The target is a bacterial nucleotidyl transferase of the AbiEii/AbiGii toxin family.

Target sequence: MTEYTRPATWEDVKLLATLLARHGVAWALIGGYAVGAHGFVRFSEDVDILVDPSPENARRWIAALSELPDGAARELEGEDDVFEREGQYAIRVNDEFTVDVMPAAGGHGWSELSRFIEEREIDDVCLPVLGLEGLLLTKEGGRDKDRADARVLRSALERLRGGRDRGSD

Starting minibinder: GRIEFNFERRNYRFTLTIDRDGDERDAFVTVSKIDDDDDDDDDDYYYYFDLEDEDDNGNILEYFYEVMKKILSYLERR

The two are predicted to dock like this:
């Protein structure tokens, strides 16, 4: 079958955040769009989200994602626990745009990463975004794009630690 | 639309793909080897399974797990 999916946009991220909030999902934006939410220019085709892997939260994000235009996530309705089995690390929902749903990133799970979640405002939409320190943890892989993102994130953290010195205070 | 379930087990990555085209639903499993240290010259292995066209979604994941175990046994035979 020919896949019909386009690169995501910030409008898609805002729609997704609105749907997830409406359904009470425990989640955070991660990946390329989260790097972008911290003010860096970063192209990303997919929207990556970190979720609490509990079955109750899974029912909630499945319901939320099922409202996306193609309804792709409806295939998951009725599943008991999509992250219960050892080794399950991602579910990719290919709707008009792609959402990657993950219970962990960079070897760090929800319970560890959730303490780094920050509320950020994009235009008139507030959404949970993994903070810079949390994002850096998720980039501990050896892949080229992980290293590029890690450099940007480290530079940002260095500016914040010494950033009050941009005007000497 | 398309759903992909991504599993890593031992040295292999398994992806269950469910493709819906109207009322028709196709599902298949792809397998690749993860370990970069193995000097693995094998290409990725691809398996196609025509899942029953049922509304019982629990069957598709249980069937996938059975298939995954069979593939792992075959691959580990050496």
């Amino acid at each position: 079958m020919t896949e019909y999916t386009r690169p995501a946009t910030w409008e898609d991220v805002k729609l997704l955040a609105t749907l997830l909030a409406r359904h009470g999902v425990a989640w955070a934006l991660i990946g390329g769009y989260a790097v972008g939410a911290h003010g860096f220019v970063r192209f990303s085709e997919d929207v990556d989200i970190l979720v609490d892997p509990s079955p109750e939260n899974a029912r909630r994000w499945i319901a939320a994602l099922s409202e996306l235009p193609d309804g792709a996530a409806r295939e998951l309705e009725g599943e008991d626990d999509v992250f219960e089995r050892e080794g399950q690390y991602a579910i990719r929902v290919n709707d008009e745009f792609t959402v990657d749903v993950m219970p962990a990133a960079g070897g760090h799970g929800w319970s560890e990463l959730s303490r780094f979640i920050e509320e950020r405002e994009i235009d008139d939409v507030c959404l949970p975004v993994l903070g810079l320190e949390g994002l850096l943890l998720t980039k501990e892989g050896g892949r080229d794009k992980d290293r590029a993102d890690a450099r940007v994130l480290r530079s940002a953290l260095e500016r914040l630690r010494g950033g009050r010195d941009r005007g000497s205070d | 639309g398309r759903i992909e379930f991504n599993f890593e087990r031992r040295n292999y990555r398994f992806t269950l793909t469910i493709d819906r085209d109207g009322d028709e639903r196709d599902a298949f499993v792809t397998v690749s080897k993860i370990d970069d240290d193995d000097d693995d010259d094998d290409d990725d292995y691809y398996y196609y399974f025509d899942l029953e066209d049922e509304d019982d979604n629990g069957n598709i994941l249980e069937y996938f797990y059975e298939v995954m175990k069979k593939i792992l046994s075959y691959l580990e035979r050496r």

All structures and binding effects described here are computed predictions, and none has been measured.

What happens when the binder takes on Asn6Gly/Asp21Arg? The calculation has no preference, so the starting sequence remains the working design. In the binder's first strand, Gly6 keeps the backbone hydrogen bonds to target Tyr89 and Ala90, but loses the snug fit against them and the hydrogen bond to Gln88. In the second strand, Arg21 gains a salt bridge to target Glu3. Loss and gain may cancel, or neither may matter much.

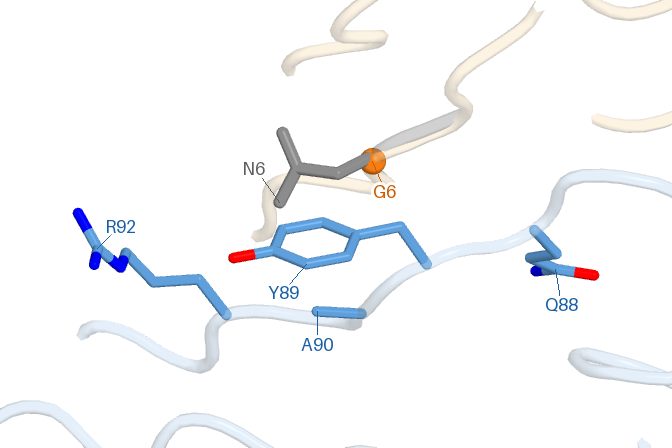
Asn6Gly beside target Gln88, Tyr89, Ala90 and Arg92, with the old side chain gray, the new one orange and target residues blue. The close-ups each come from a single predicted structure, whose polar contacts are dashed; some don't hold up in repeat predictions, and the text doesn't count them.

And if the same position takes a ring, with Asn6Phe alone? This mutant is favored by the calculation and becomes the working design. Phe6 keeps the backbone pairing with target Ala90 and lies against Ala90, Arg92 and Asp100, although the hydrogen bonds to Gln88 and Tyr89 drop away. The gain belongs to this edit. It may come from covering more target surface, or from phenylalanine being more at home in a strand than asparagine.

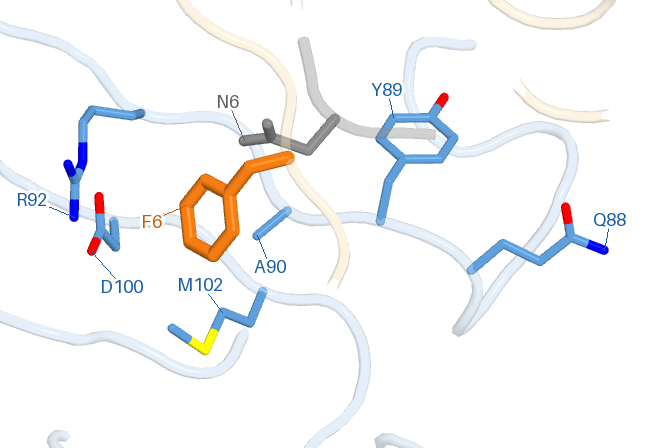
Asn6Phe with target Gln88, Tyr89, Ala90, Arg92, Asp100 and Met102.

How does the binder fare with Glu4Phe/Leu72Met? The calculation strongly disfavors it. Like the glutamate, Phe4 pairs with the backbone of target Arg92 and rests against that residue, and it also touches Asn94. Binder position 72, in the helix, has no lasting target contact in either form. Yet the binder shifts on the target, and its Arg20 loses a salt bridge to target Glu75. Removing an acid beside Arg92 could be responsible, but so could a disturbance in the helix.

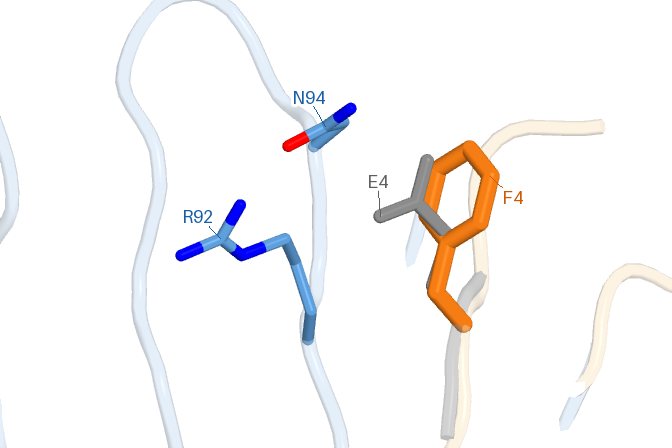
Glu4Phe next to target Arg92 and Asn94.

What does Met68Thr do in the binder's helix? The calculation is indifferent, and the edit is not kept. Met68 reaches target Tyr89, whereas the shorter threonine makes no consistent contact, and the binder settles in a different position. That methionine contact appears dispensable.

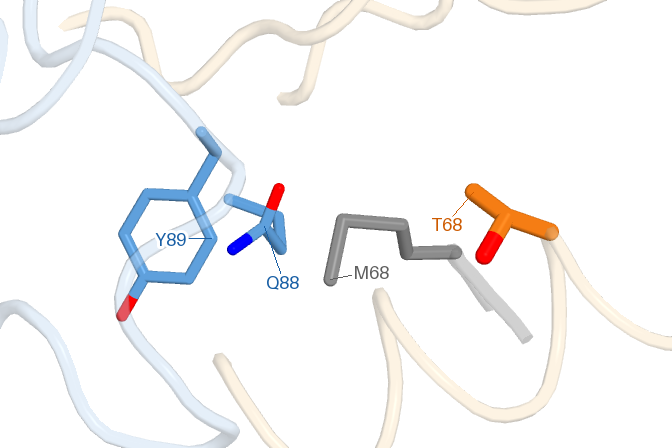
Met68Thr near target Gln88 and Tyr89.

Where does Phe5Leu/Glu8Lys, a pair in the first strand, leave the design? It is favored, and both edits are carried forward. Phe5 lies against target Tyr89 and Ile91, while Leu5 nestles against Leu76 and Ile91. Glu8 only grazes target Arg143, but Lys8 pairs with the backbone of Gly87 and leans on Tyr89. Binder Phe6 also gains a backbone hydrogen bond to target Gln88, and binder Ile18 meets target Glu75. The strand seems to seat more fully, though neither edit can be credited alone.

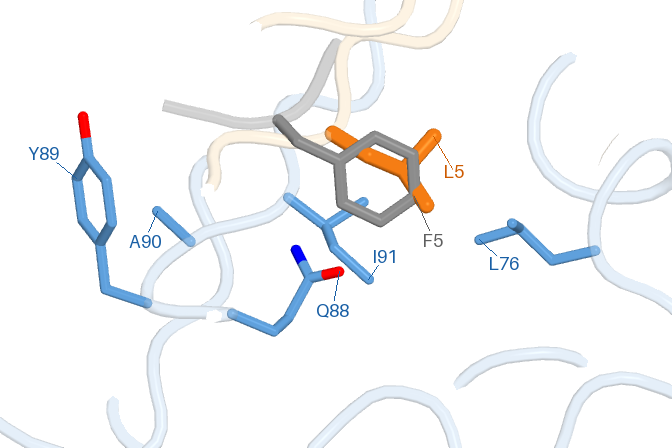
Phe5Leu among target Leu76, Gln88, Tyr89, Ala90 and Ile91.

What about Ile60Leu, which swaps one isomer for another in the helix? It is neither favored nor disfavored, and Ile60 stays. Neither side chain holds a contact with the target here. Neighboring binder Asn59 loses its hydrogen bond to target Glu79, at no evident cost.

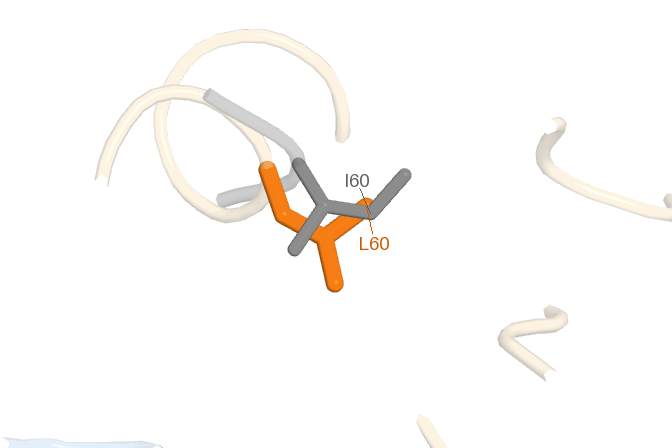
Ile60Leu, with no target residue near enough to be drawn.

How does the first strand respond to Phe6Ala/Arg9Leu? The calculation rates the mutant about level with the working design, which is retained. Ala6 keeps the backbone hydrogen bonds to target Gln88, Tyr89 and Ala90, giving up only the contact with Arg92. Leu9 settles against target Glu86 and Gly87, where the arginine merely brushes Glu86. Either this compensates for the lost ring, or the ring matters little once the strand is well seated.

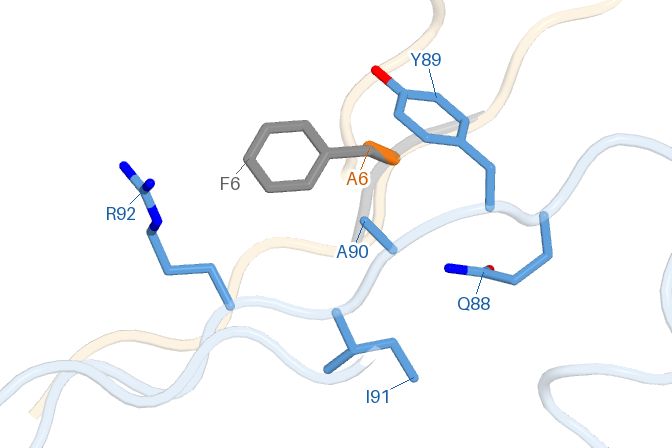
Phe6Ala alongside the target stretch from Gln88 to Arg92.

What comes of Arg2Leu/Leu61Ala? The pair is disfavored by the calculation and dropped. Near the start of the binder's first strand, Leu2 reproduces the arginine's hydrogen bonds and close fit with target Asn94. In the helix, Ala61 trades leucine's side-chain contact with target Glu79 for a backbone hydrogen bond and touches Arg85, while binder Asn59 lets go of Glu79. Reduced bulk at 61 or lost charge at 2 could matter, but the contacts do not decide it.

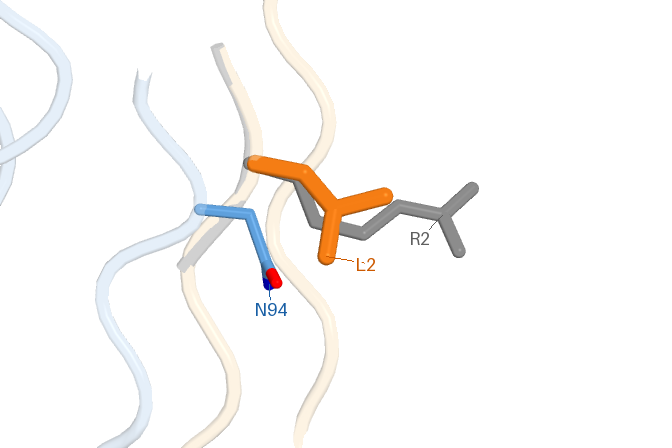
Arg2Leu beside target Asn94.

What does the calculation make of Ile3Met/Glu4Asp/Asn59Arg/Leu61Lys? It disfavors the mutant, so the working design stands. Binder Met3 keeps isoleucine's contacts with target Ala72, Glu75 and Leu76 and adds Val93, while Asp4 preserves the links to Arg92 and Asn94. Arg59, in a binder loop, loses the hydrogen bond to target Glu79. Lys61 forms a salt bridge with Glu79 but brings its positive charge close to target Arg85.

Binder Arg2 gains a salt bridge to target Glu3, but Leu5 parts from target Leu76 and Phe6 loses its hydrogen bond to Gln88. The new charge pairs may fail to offset repulsion and a looser strand.

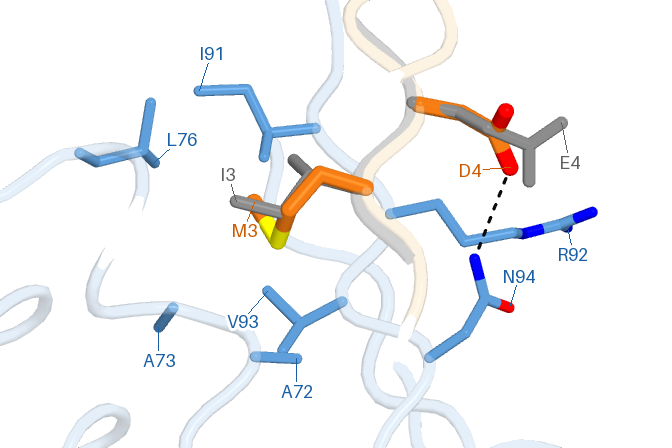
Ile3Met and Glu4Asp with target Ala72, Ala73, Leu76 and Ile91 through Asn94.

What is the effect of larger rings, as in Phe6Trp/Leu61Tyr? The calculation sees no real difference, and neither edit is adopted. Trp6 makes the same contacts as phenylalanine from target Gln88 to Arg92, and Tyr61 rests on target Glu79 as leucine does. Binder Arg13 gains contact with target Tyr89, while Asn59 loses its bond to Glu79. The extra bulk fits but finds no new partners.

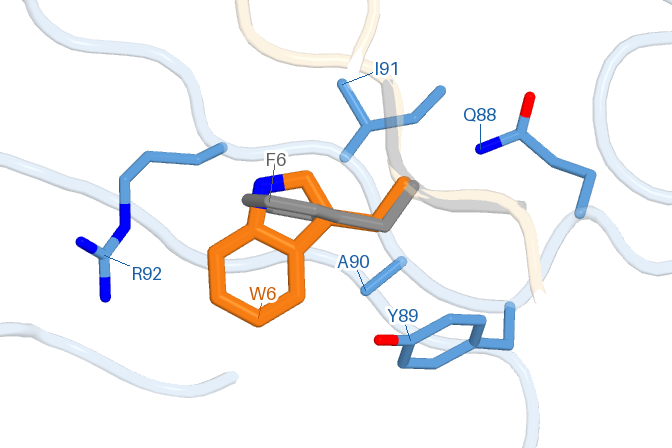
Phe6Trp along the target segment from Gln88 to Arg92.

How does Ile3Val/Leu5His/Arg13Tyr/Asn59Tyr compare? This mutant is disfavored and set aside. The shorter binder Val3 still touches target Glu75 and Leu76 but no longer reaches Ala72. His5 exchanges nonpolar contacts with target Leu76 and Ile91 for a hydrogen bond to Gln88, while Phe6 loses its own bond to Gln88. Tyr13 lies more firmly on target Tyr89 than the arginine does, and Tyr59 gives up Glu79. Poorer coverage of the target's hydrophobic patch is a plausible cause, though the edits are not separated.

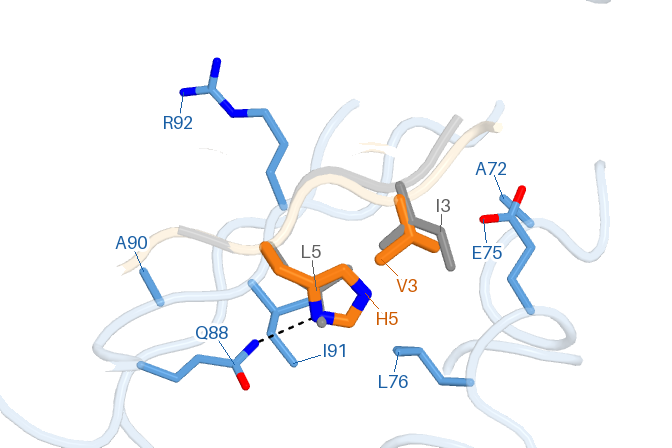
Ile3Val and Leu5His with target Ala72, Glu75, Leu76, Gln88, Ala90, Ile91 and Arg92.

What follows from Phe7Tyr/Ala27Leu? The calculation favors the pair, and it enters the working design. Binder Tyr7 sits against target Gly87 and Gln88 just as phenylalanine does. Position 27, in the third strand, stays clear of the target, and Leu5 actually loses touch with target Leu76. The contacts do not explain the gain. Leucine might fill out the binder's own fold, but that is conjecture.

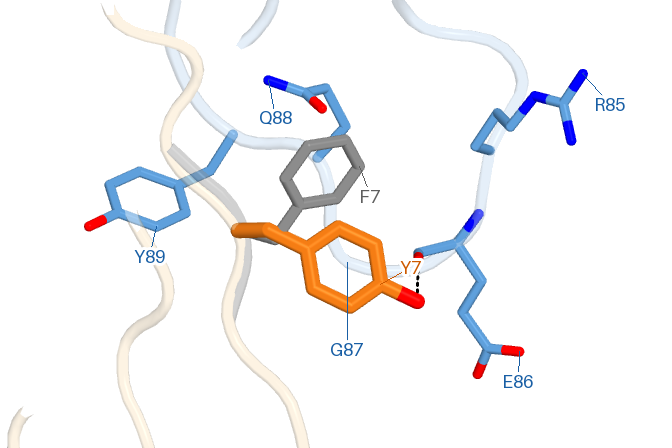
Phe7Tyr beside the target stretch from Arg85 to Tyr89.

Does Asp21Arg/Glu62Asp change the picture? The calculation finds it about equal, and the working design is unchanged. Binder position 21 only skims target Met1 with either side chain, and the earlier salt bridge to target Glu3 does not reappear. In the helix, Asp62 maintains the salt bridge to target Arg85, suggesting that the shorter acid reaches well enough.

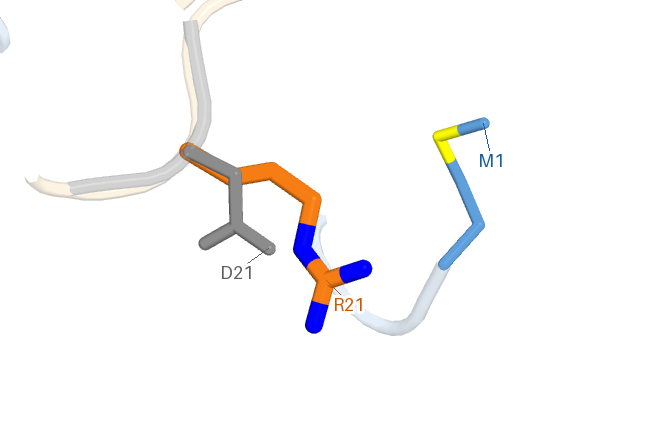
Asp21Arg near target Met1.

And with a different partner for that acid, in Arg13Phe/Glu62Asp? The result is a draw, and the mutant is not taken up. Phe13, in the binder's second strand, turns a glancing contact with target Tyr89 into a close one, while Asp62 again pairs with target Arg85. Extra contact with Tyr89 from this position seems to add little to predicted binding.

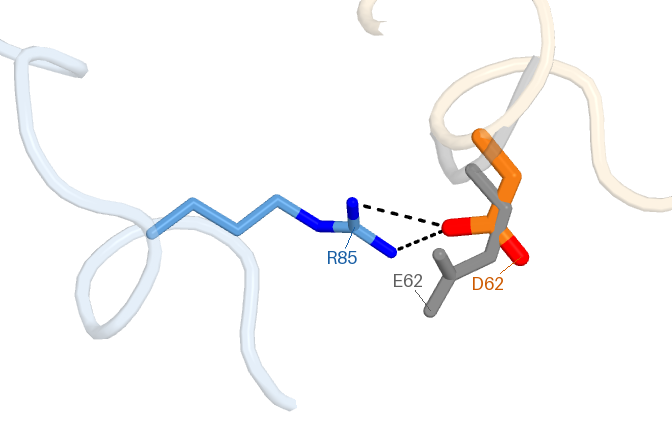
Glu62Asp with target Arg85.

What happens with Arg20Thr/Glu62Arg? Both edits are discarded, because the calculation disfavors the mutant. Binder Arg20 lies along target Glu75 and forms a salt bridge with it, whereas Thr20 offers only a hydrogen bond, and binder Ile3 also loses contact with Glu75. Arg62 replaces attraction to target Arg85 with two positive charges side by side. Both edits spoil charge complementarity, which probably explains the result, though their shares are unknown.

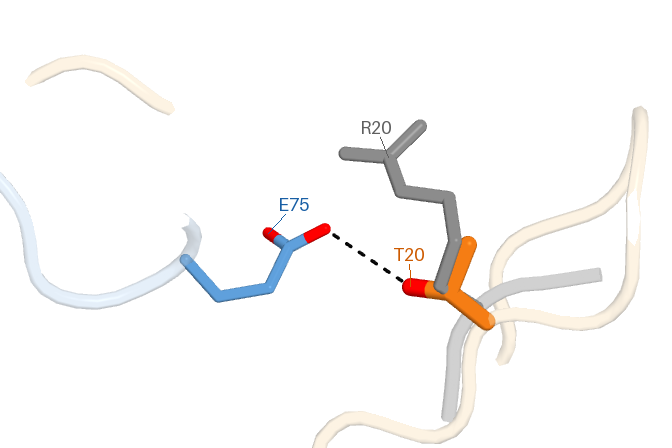
Arg20Thr next to target Glu75.

How is Lys8Arg/Asn59Ser/Glu62Asp/Tyr65Asn received? It is favored by the calculation, and the whole set joins the working design. Binder Arg8 keeps lysine's hold on target Gly87 and Tyr89. Ser59 makes a hydrogen bond to target Glu79, which the asparagine by now hardly reaches. Asp62 retains the salt bridge to target Arg85, while Asn65 gives up tyrosine's contact with it.

Binder Leu61 now meets Arg85, and binder Arg9 lies against target Glu86 and hydrogen bonds to its backbone. A closer fit around this target loop may be the benefit. Since Glu62Asp has appeared in neutral mutants, it is unlikely to be the sole cause.

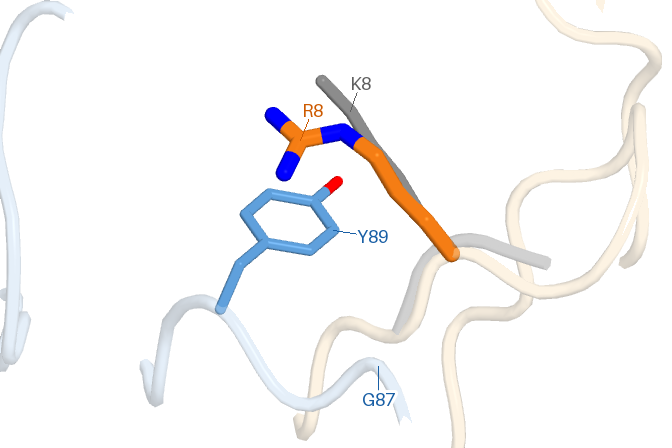
Lys8Arg with target Gly87 and Tyr89.

What does Arg9Leu/Asp21Arg bring in this setting? The calculation leans neither way, so the working design is kept. Binder Leu9 still touches target Glu86 but cannot donate the arginine's side-chain hydrogen bond, and position 21 has no stable contact before or after. The bond from Arg9 therefore looks optional.

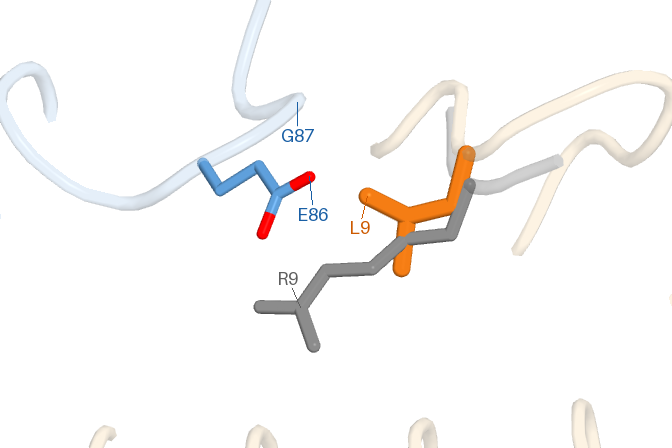
Arg9Leu beside target Glu86 and Gly87.

The best design overall carries Phe5Leu/Asn6Phe/Phe7Tyr/Glu8Arg/Ala27Leu/Asn59Ser/Glu62Asp/Tyr65Asn. The calculation strongly favors it over the start and predicts its interface with confidence.

Final minibinder: GRIELFYRRRNYRFTLTIDRDGDERDLFVTVSKIDDDDDDDDDDYYYYFDLEDEDDNGSILDYFNEVMKKILSYLERR

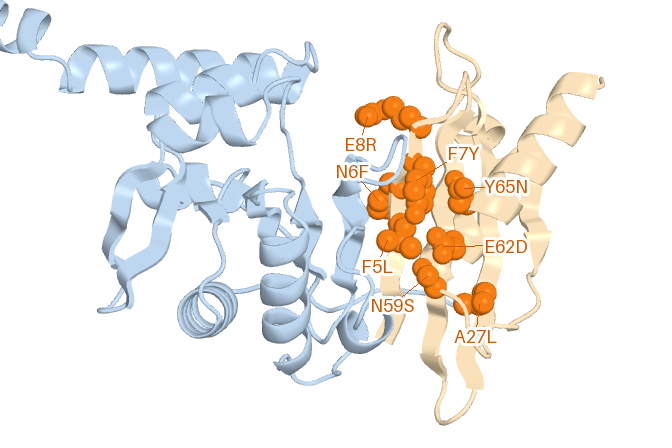
The whole final complex, with the target pale blue, the binder pale orange and side chains that differ from the start as orange spheres.

So what does this target want from a binder? The predictions favor a strand, binder residues 2 to 8, whose backbone pairs with the target from Asn94 to Gly87. On it they favor hydrophobic side chains at 3 and 5: isoleucine against target Ala72, Leu76 and Val93, and leucine against Ile91. Glutamate at 4 suits target Arg92 and Asn94. Phenylalanine at 6 is preferred to asparagine, although alanine and tryptophan are tolerated in combination with other edits. The favored design has tyrosine at 7, hydrogen bonded to target Gln88, and a long basic side chain at 8 against Tyr89.

Around the strand, the predictions favor matched charges, with binder Arg20 and Arg25 facing target Glu75 and either acid at 62 facing target Arg85. Binder Ser59, Ile60 and Leu61 gather around target Glu79, while edits at 9, 13 and 21 show little sign of mattering.

The features to avoid all come from mutants with several edits, so each remains a suspect: a ring at binder position 4, a shorter side chain at 3 or a polar one at 5, loss of arginine at 2 or 20, alanine at 61, and positive charge at 61 or 62 beside target Arg85.